# Reading a nanobody interface on a mycobacterial GatB domain protein

The starting design was a 116-residue nanobody (VHH), modelled against a GatB domain protein from Mycobacterium. All structures and binding outcomes described here were computational predictions, and none came from an assay.

Target sequence: MRDLVNAGAVELVAETVKHGASSKEARSWWGNFLVQKANEAGIGLDELAITPAQVAAVVRLVEGGKLSNKLAREVVAGVLAGEGEPEQVMTARGLELVRDDSLTQAAVDEALAANPDVAEKIRAARWLRRVRSSAR

Starting nanobody: EVKLVESGGGLVQPGGSLRLSCAASGSTSSIYLMGWYRQTPGKQRDLVADIYKGGYANYGDSVKGRFTISRDNTKNTVYLQMNSLKPEDTAVYYCYGRVSYRAVYWGQGTQVTVSS

Folding the sequences together gives this model.
Amino acid sequence: MRDLVNAGAVELVAETVKHGASSKEARSWWGNFLVQKANEAGIGLDELAITPAQVAAVVRLVEGGKLSNKLAREVVAGVLAGEGEPEQVMTARGLELVRDDSLTQAAVDEALAANPDVAEKIRAARWLRRVRSSAR
Amino acid sequence: EVKLVESGGGLVQPGGSLRLSCAASGSTSSIYLMGWYRQTPGKQRDLVADIYKGGYANYGDSVKGRFTISRDNTKNTVYLQMNSLKPEDTAVYYCYGRVSYRAVYWGQGTQVTVSS
């Protein structure tokens, strides 16, 4: 029951939802990662160098499949550092997910040659691609 | 507390150029976004350009390709180079600086007049 109870946090969440983020994701960002960043910097949540509209933009990038949840934290960190807008930070840092249509096609081809464990092979390949794109 | 002071406005002929400056003083290390809005009488303020401390810049559609914003973080100063000026660029230009979602500071404004 540690929901966002202070009036500033509630308003930030509400404004994030107004910009198109789900209530669940808005509460998660402001109540977890961003609270942690504010505490580390010794400032109020409303004093962070990020706006509700920018948080909503990150949420939309994740929901639109352009960005993983893990890499979304790196985009937010870049925004907090003053690097630019969320999508521009994502592109400049090379964090955008590769569409895995080719990965899906490779998995289909593998299924024609292999047997019932194909779903796990597809899942493993997706994780490897994300690791390579974020690590280097 | 942040204080913003604009300079460089004035009268110029169509096709001419001006360079605006805006110097920030006070708690300036926390200003992550600086830029310019403009306002003509009877109209709302429109974004002209702004720039993040990391160098990423945004421009209003009507000024793209003609105006260039830049920022010197060591001097806490933002510059707006305005080329190919048109009569419709005539306005009061306001510097602004954003520290956080709710903490936005404004300069007093500087008049730019492009005479036809």

Numbering runs sequentially along each chain, without an antibody scheme, and swaps always refer to the binder.

The nanobody sat across two target loops and their neighbouring helices, a surface rich in acidic residues. In CDR2, Y52 lay against target G82, G84 and E85 and hydrogen-bonded to target Q54 and E85. Binder K53 touched target G82, binder G54 made a backbone-to-backbone hydrogen bond with that same glycine, and binder Y56 rested on target G84 and Q88.

In CDR1, Y32 met target A49. In CDR3, S100 hydrogen-bonded to the backbone of target D46 and touched E47 beside it. Binder Y101 packed against target L12, T51 and P52, while binder R102 formed a salt bridge with target E11.

Each variant was built from and compared with the incumbent, the best design up to that point.

## 1. Y32M

The CDR1 swap Y32M ranked higher than the starting design and became the incumbent. Methionine kept the contact with target A49 and also reached target G82, while binder R98 gained a contact with target T51. A flexible, nonpolar chain may have fitted between the two target loops better than a rigid ring.

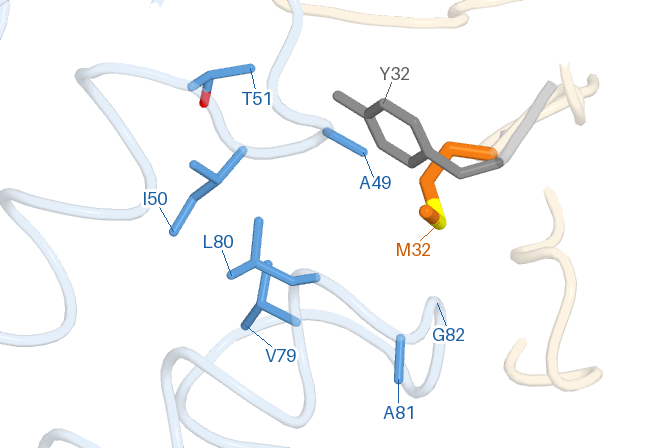
Y32M, with the old side chain in gray, the new one in orange, and target residues including A49, T51 and G82 in blue. These views use one predicted model apiece and draw its polar contacts as dashes; only those that persist from model to model count as bonds in the text.

## 2. Y56V

Y56V, in CDR2, ranked about level with the incumbent and was not kept. Tyrosine had touched target G84 and Q88 and, in the incumbent, hydrogen-bonded to the latter. Valine met target E83 instead, and binder M32 lost target G82. The ring and its hydrogen bond appeared dispensable.

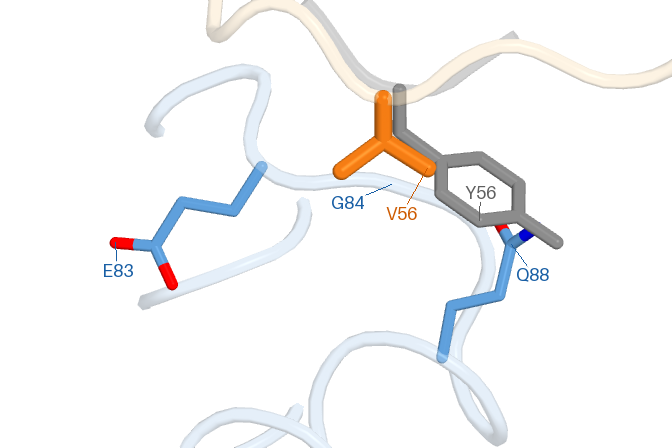
Y56V beside target E83, G84 and Q88.

## 3. Y56L, S100A and Y101R

Combining Y56L in CDR2 with S100A and Y101R in CDR3 gave a variant that ranked far lower. It could not be placed reliably on the target, so its new contacts were unknown. Alanine lacked serine's hydroxyl for bonding to the target D46 backbone, and arginine brought a charge where a ring had met target L12 and P52. Either could have hurt, as could losing the tyrosine beside target Q88.

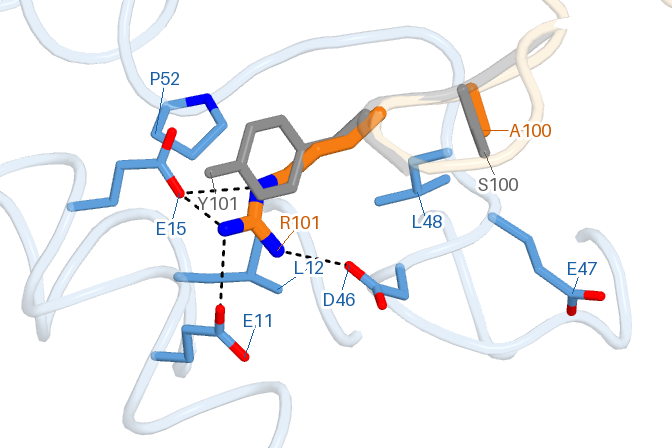
Y101R and S100A with target residues including L12, D46, E47 and P52.

## 4. Y52L and G54Q

The CDR2 pair Y52L and G54Q ranked far below the incumbent, and no dependable binding arrangement emerged. Leucine removed the ring lying on target G82, G84 and E85. Glutamine replaced the glycine bonded to the target G82 backbone, where a side chain might crowd the approach. This variant alone could not separate the two effects.

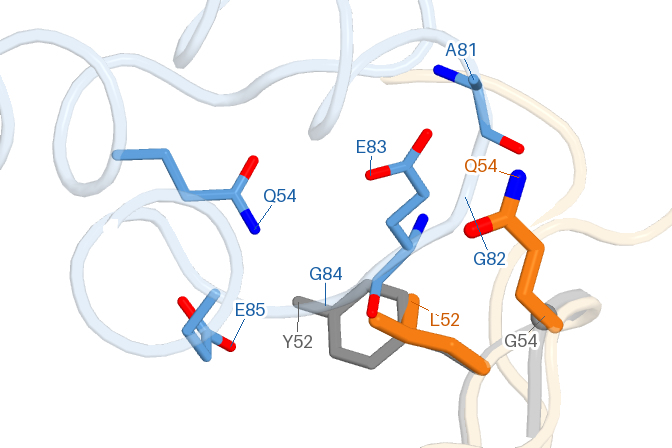
Y52L and G54Q, laid onto the incumbent's pose, near target Q54, G82, G84 and E85.

## 5. G54P and Y101I

With G54P in CDR2 and Y101I in CDR3, the design ranked much lower, and its placement was uncertain. Proline restricts the backbone and has no amide hydrogen, which could have disrupted the bond to target G82. Branched isoleucine may also have been a poor substitute for a flat ring against target L12, T51 and P52.

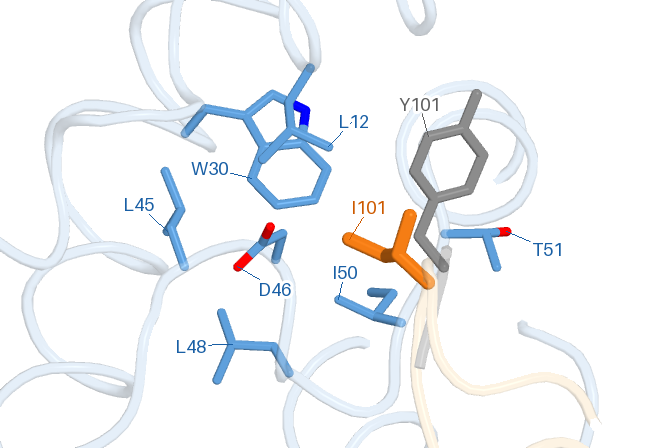
Y101I among target residues including L12, I50 and T51.

## 6. Y52L

On its own, Y52L ranked far lower, again without a trustworthy pose. This swap was therefore enough to cause a large drop without G54Q. Leucine offered neither the hydrogen bonds to target Q54 and E85 nor an aromatic face for target G82 and G84. Glycines leave their backbone exposed, a surface that flat rings often cover well.

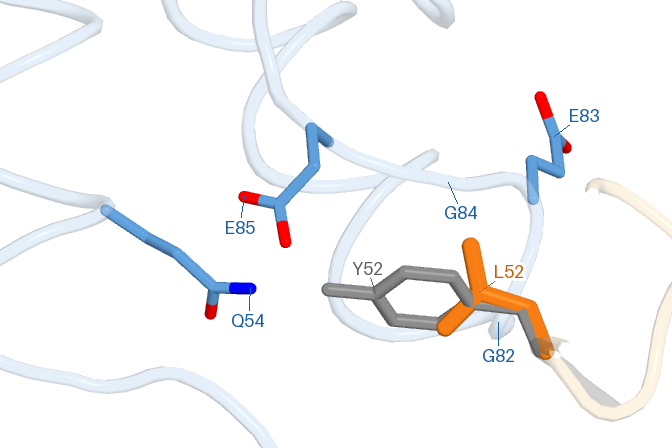
Y52L, superimposed on the incumbent's pose, with target Q54, G82, G84 and E85.

## 7. Y52F, Y56V and R102Y

A variant carrying Y52F and Y56V in CDR2 and R102Y in CDR3 ranked higher, and all three swaps joined M32 in the incumbent.

Binder F52 gave up tyrosine's hydrogen bonds but still lay on target G82, G84 and E85. Set beside Y52L, this suggested that the ring mattered more than the hydroxyl. Binder V56 touched target Q88 without bonding to it. Binder Y102 exchanged the salt bridge to target E11 for a hydrogen bond and packed against target E11, L12 and D46. That broader contact was a plausible source of the gain, although R102Y was never tested alone.

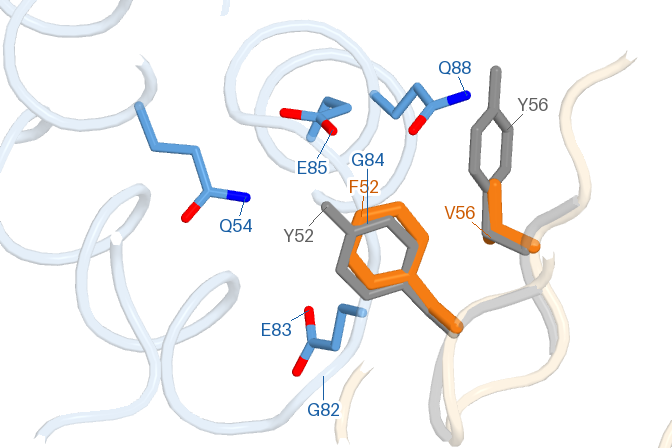
Y52F and Y56V against target G82, G84, E85 and Q88.

## 8. Y101H

The single CDR3 swap Y101H ranked far lower than the new incumbent. Tyrosine had covered target L12, T51 and P52, whereas the histidine variant had no reliable pose. A smaller, more polar ring may have held that patch less well, at least in this sequence background.

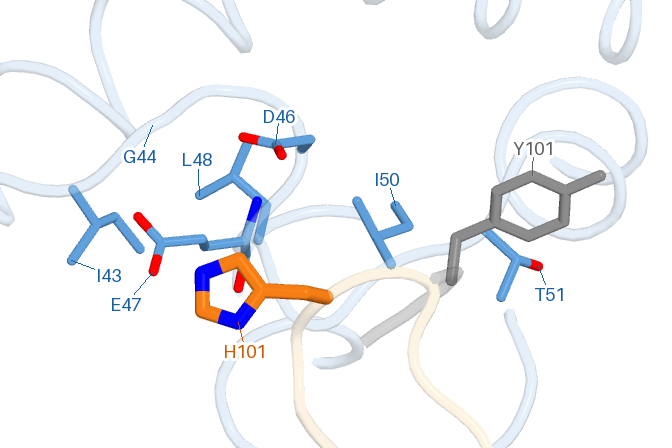
Y101H, laid onto the incumbent's pose, near target D46, E47, I50 and T51.

## 9. T28I, S100G and Y102R

Together, T28I in CDR1 and S100G and Y102R in CDR3 ranked lower. Binder position 28 made no lasting target contact before or after. Glycine at 100 lost the hydrogen bond to the target D46 backbone and only grazed target E47, L48 and A49. Arginine at 102 formed salt bridges with target E11 and D46 but no longer reached target L12. The charge pairs apparently did not make up for what was lost.

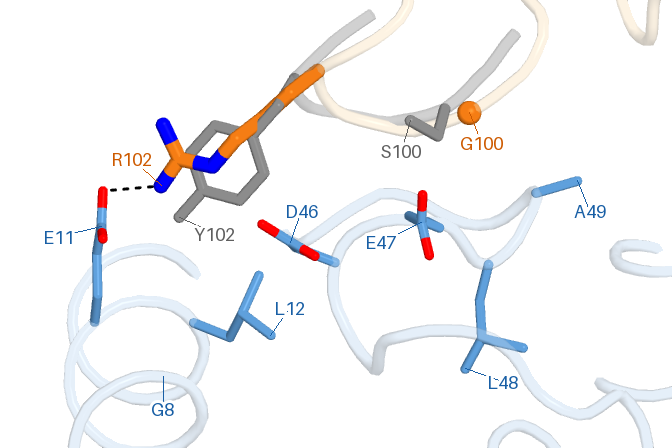
Y102R and S100G with target residues including E11, L12, D46 and E47.

## 10. G54A, N58D and Y101F

The ranking fell far lower with G54A and N58D in CDR2 plus Y101F in CDR3, and the complex was too uncertain to interpret. Alanine added bulk beside target G82. Aspartate replaced an asparagine that had hydrogen-bonded to target Q88, bringing negative charge toward an acidic surface. Phenylalanine removed the hydroxyl from the ring on target L12, T51 and P52. No single swap could be blamed.

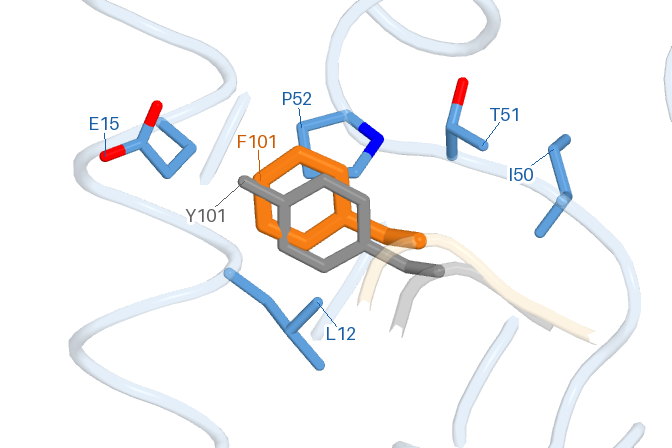
Y101F, overlaid on the incumbent's pose, beside target L12, T51 and P52.

## 11. K53D, N58Y and Y102H

The CDR2 swaps K53D and N58Y, joined by Y102H in CDR3, ranked much lower and yielded no convincing pose. Reversing the charge of the lysine on target G82 may have caused repulsion from target E83 and E85. The other swaps replaced the hydrogen-bond partners of target Q88 and E11, so the cause remained open.

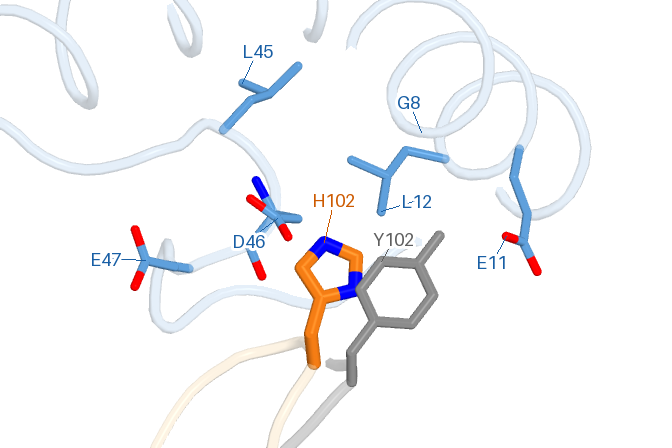
Y102H, laid onto the incumbent's pose, with target E11, L12 and D46.

## 12. F52V, G54E and Y101N

This variant combined F52V and G54E in CDR2 with Y101N in CDR3, and it ranked far lower. Its position on the target was unresolved. It lacked both the ring on target G82 and G84 and the ring on target L12 and P52, and it added a carboxylate near an acidic loop. Any of these might have contributed.

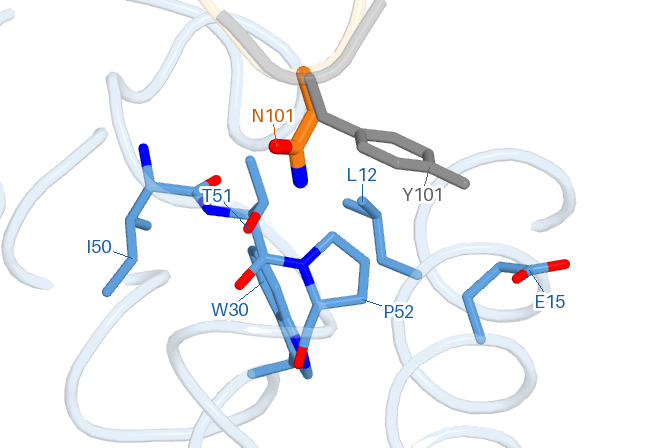
Y101N, superimposed on the incumbent's pose, near target L12, T51 and P52.

## 13. F52R

F52R alone, in CDR2, ranked far below the incumbent. Although arginine could in principle pair with target E83 or E85, no credible pose replaced the one with phenylalanine on that loop. As with leucine, the likely lesson was that this site favored an aromatic ring, and opposite charge was no substitute.

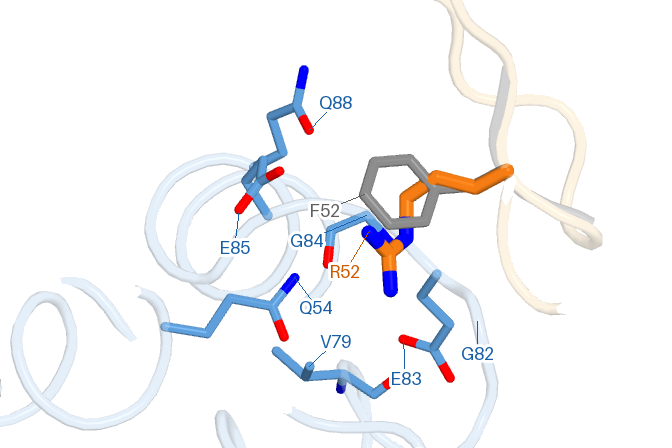
F52R, overlaid on the incumbent's pose, beside target G82, E83, G84 and E85.

## 14. Y101H and V104K

Pairing Y101H with V104K in CDR3 produced a variant that ranked higher, and both swaps were carried forward. Histidine retained tyrosine's contacts with target L12, T51 and P52. Elsewhere, binder M32 gained target L80 and binder V56 lost target Q88.

Because Y101H alone had ranked far lower against the same incumbent, V104K made the difference in this pairing. Yet neither valine nor lysine at 104 steadily touched the target, so the contacts did not explain the reversal. Long-range attraction to the acidic surface and an effect on CDR3 shape were both possibilities.

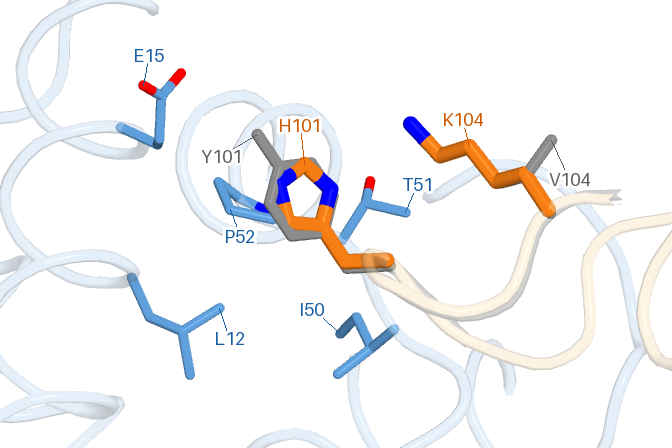
Y101H and V104K, shown with target L12, E15, I50, T51 and P52.

## 15. R98S and S100Y

With R98S and S100Y in CDR3, the design ranked far lower and could not be positioned with confidence. Serine at 98 was probably too short to reach target T51 as arginine had. Tyrosine at 100 may have been too large for the place where serine had bonded to the target D46 backbone.

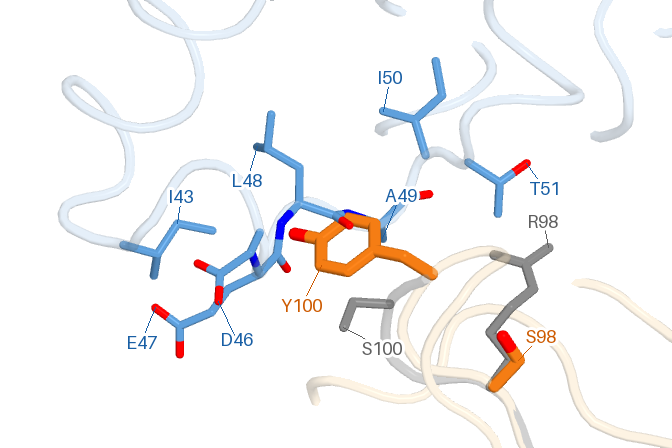
S100Y and R98S, laid onto the incumbent's pose, near target D46, E47 and T51.

## 16. R98Q

R98Q by itself ranked much lower. Arginine had packed against target T51 from CDR3, but glutamine only brushed it, and binder M32 lost its contacts with target L80 and G82. The arginine's length or charge may thus have helped seat the neighbouring parts of the interface.

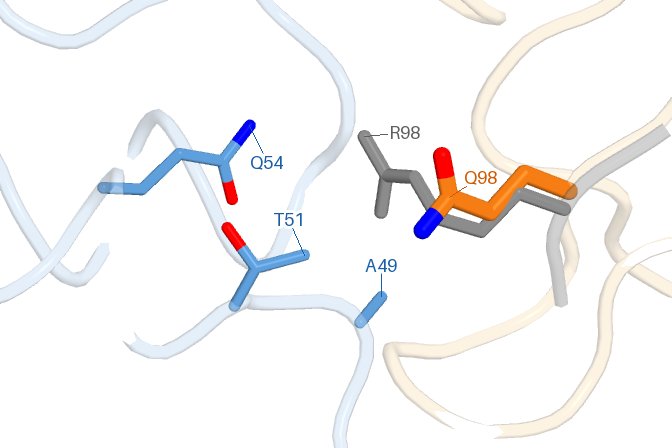
R98Q beside target A49, T51 and Q54.

## 17. S100L and Y102H

The CDR3 swaps S100L and Y102H ranked far lower, leaving no reliable model of the complex. Leucine had no hydroxyl to offer the target D46 backbone, and histidine may not have spanned target E11, L12 and D46 as tyrosine had. Neither swap was tested alone.

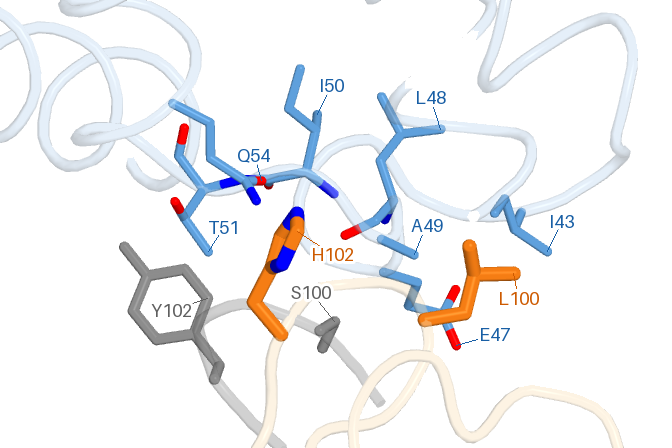
Y102H and S100L, superimposed on the incumbent's pose, with target E47, L48, A49 and T51.

## 18. M32Y, V56G and Y102R

One swap in each CDR, M32Y, V56G and Y102R, left the variant ranked far lower, with its placement in doubt. Two swaps restored starting residues, removing the methionine on target A49, L80 and G82 and the tyrosine on target E11, L12 and D46. Glycine removed the side chain touching target G84. Their separate costs were unknown.

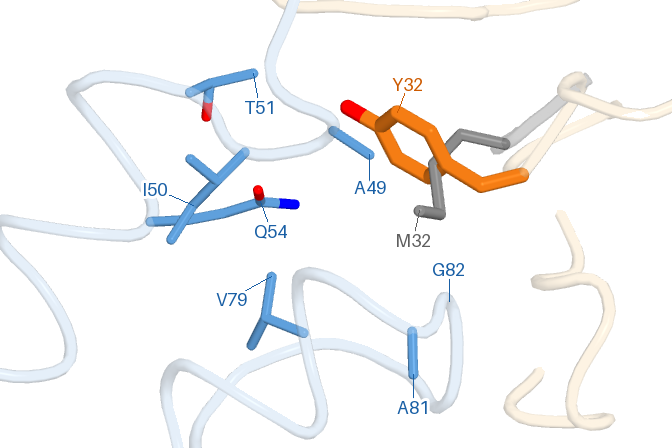
M32Y among target residues including A49, T51 and G82.

## The final design and what the target favored

Variant 14 was the best overall, carrying Y32M, Y52F, Y56V, Y101H, R102Y and V104K. It ranked far higher than the start, and its interface was predicted with confidence.

Final nanobody: EVKLVESGGGLVQPGGSLRLSCAASGSTSSIMLMGWYRQTPGKQRDLVADIFKGGVANYGDSVKGRFTISRDNTKNTVYLQMNSLKPEDTAVYYCYGRVSHYAKYWGQGTQVTVSS

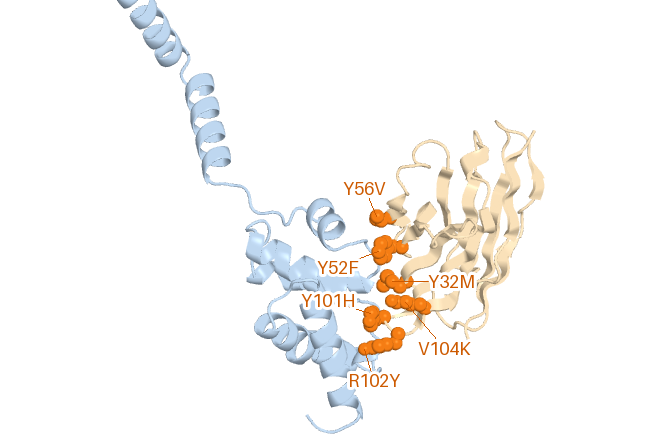
The whole final complex, with the target in pale blue, the binder in pale orange, and side chains that differ from the start as orange spheres.

Along the target loop from G82 to E85, the predictions favored an aromatic ring at binder position 52, with leucine and arginine both to be avoided. The best designs kept binder G54 for its backbone bond, K53 beside it and N58 for target Q88, although these were changed only in combinations. Binder position 56 accepted tyrosine or valine, and flexible methionine at 32 was preferred to tyrosine between the two target loops.

In CDR3, the predictions favored long, positive R98 against target T51, where glutamine fell far short. On evidence from combined swaps, they also favored small, hydrogen-bonding S100 at the target D46 backbone and Y102 across target E11, L12 and D46. Binder position 101 did best with a polar ring on target L12, T51 and P52: tyrosine, or histidine when accompanied by K104. Variants that added acidic residues to CDR2, enlarged position 100 or removed the ring at 101 all ranked far lower, though always with other swaps present, so the predictions counselled caution with each.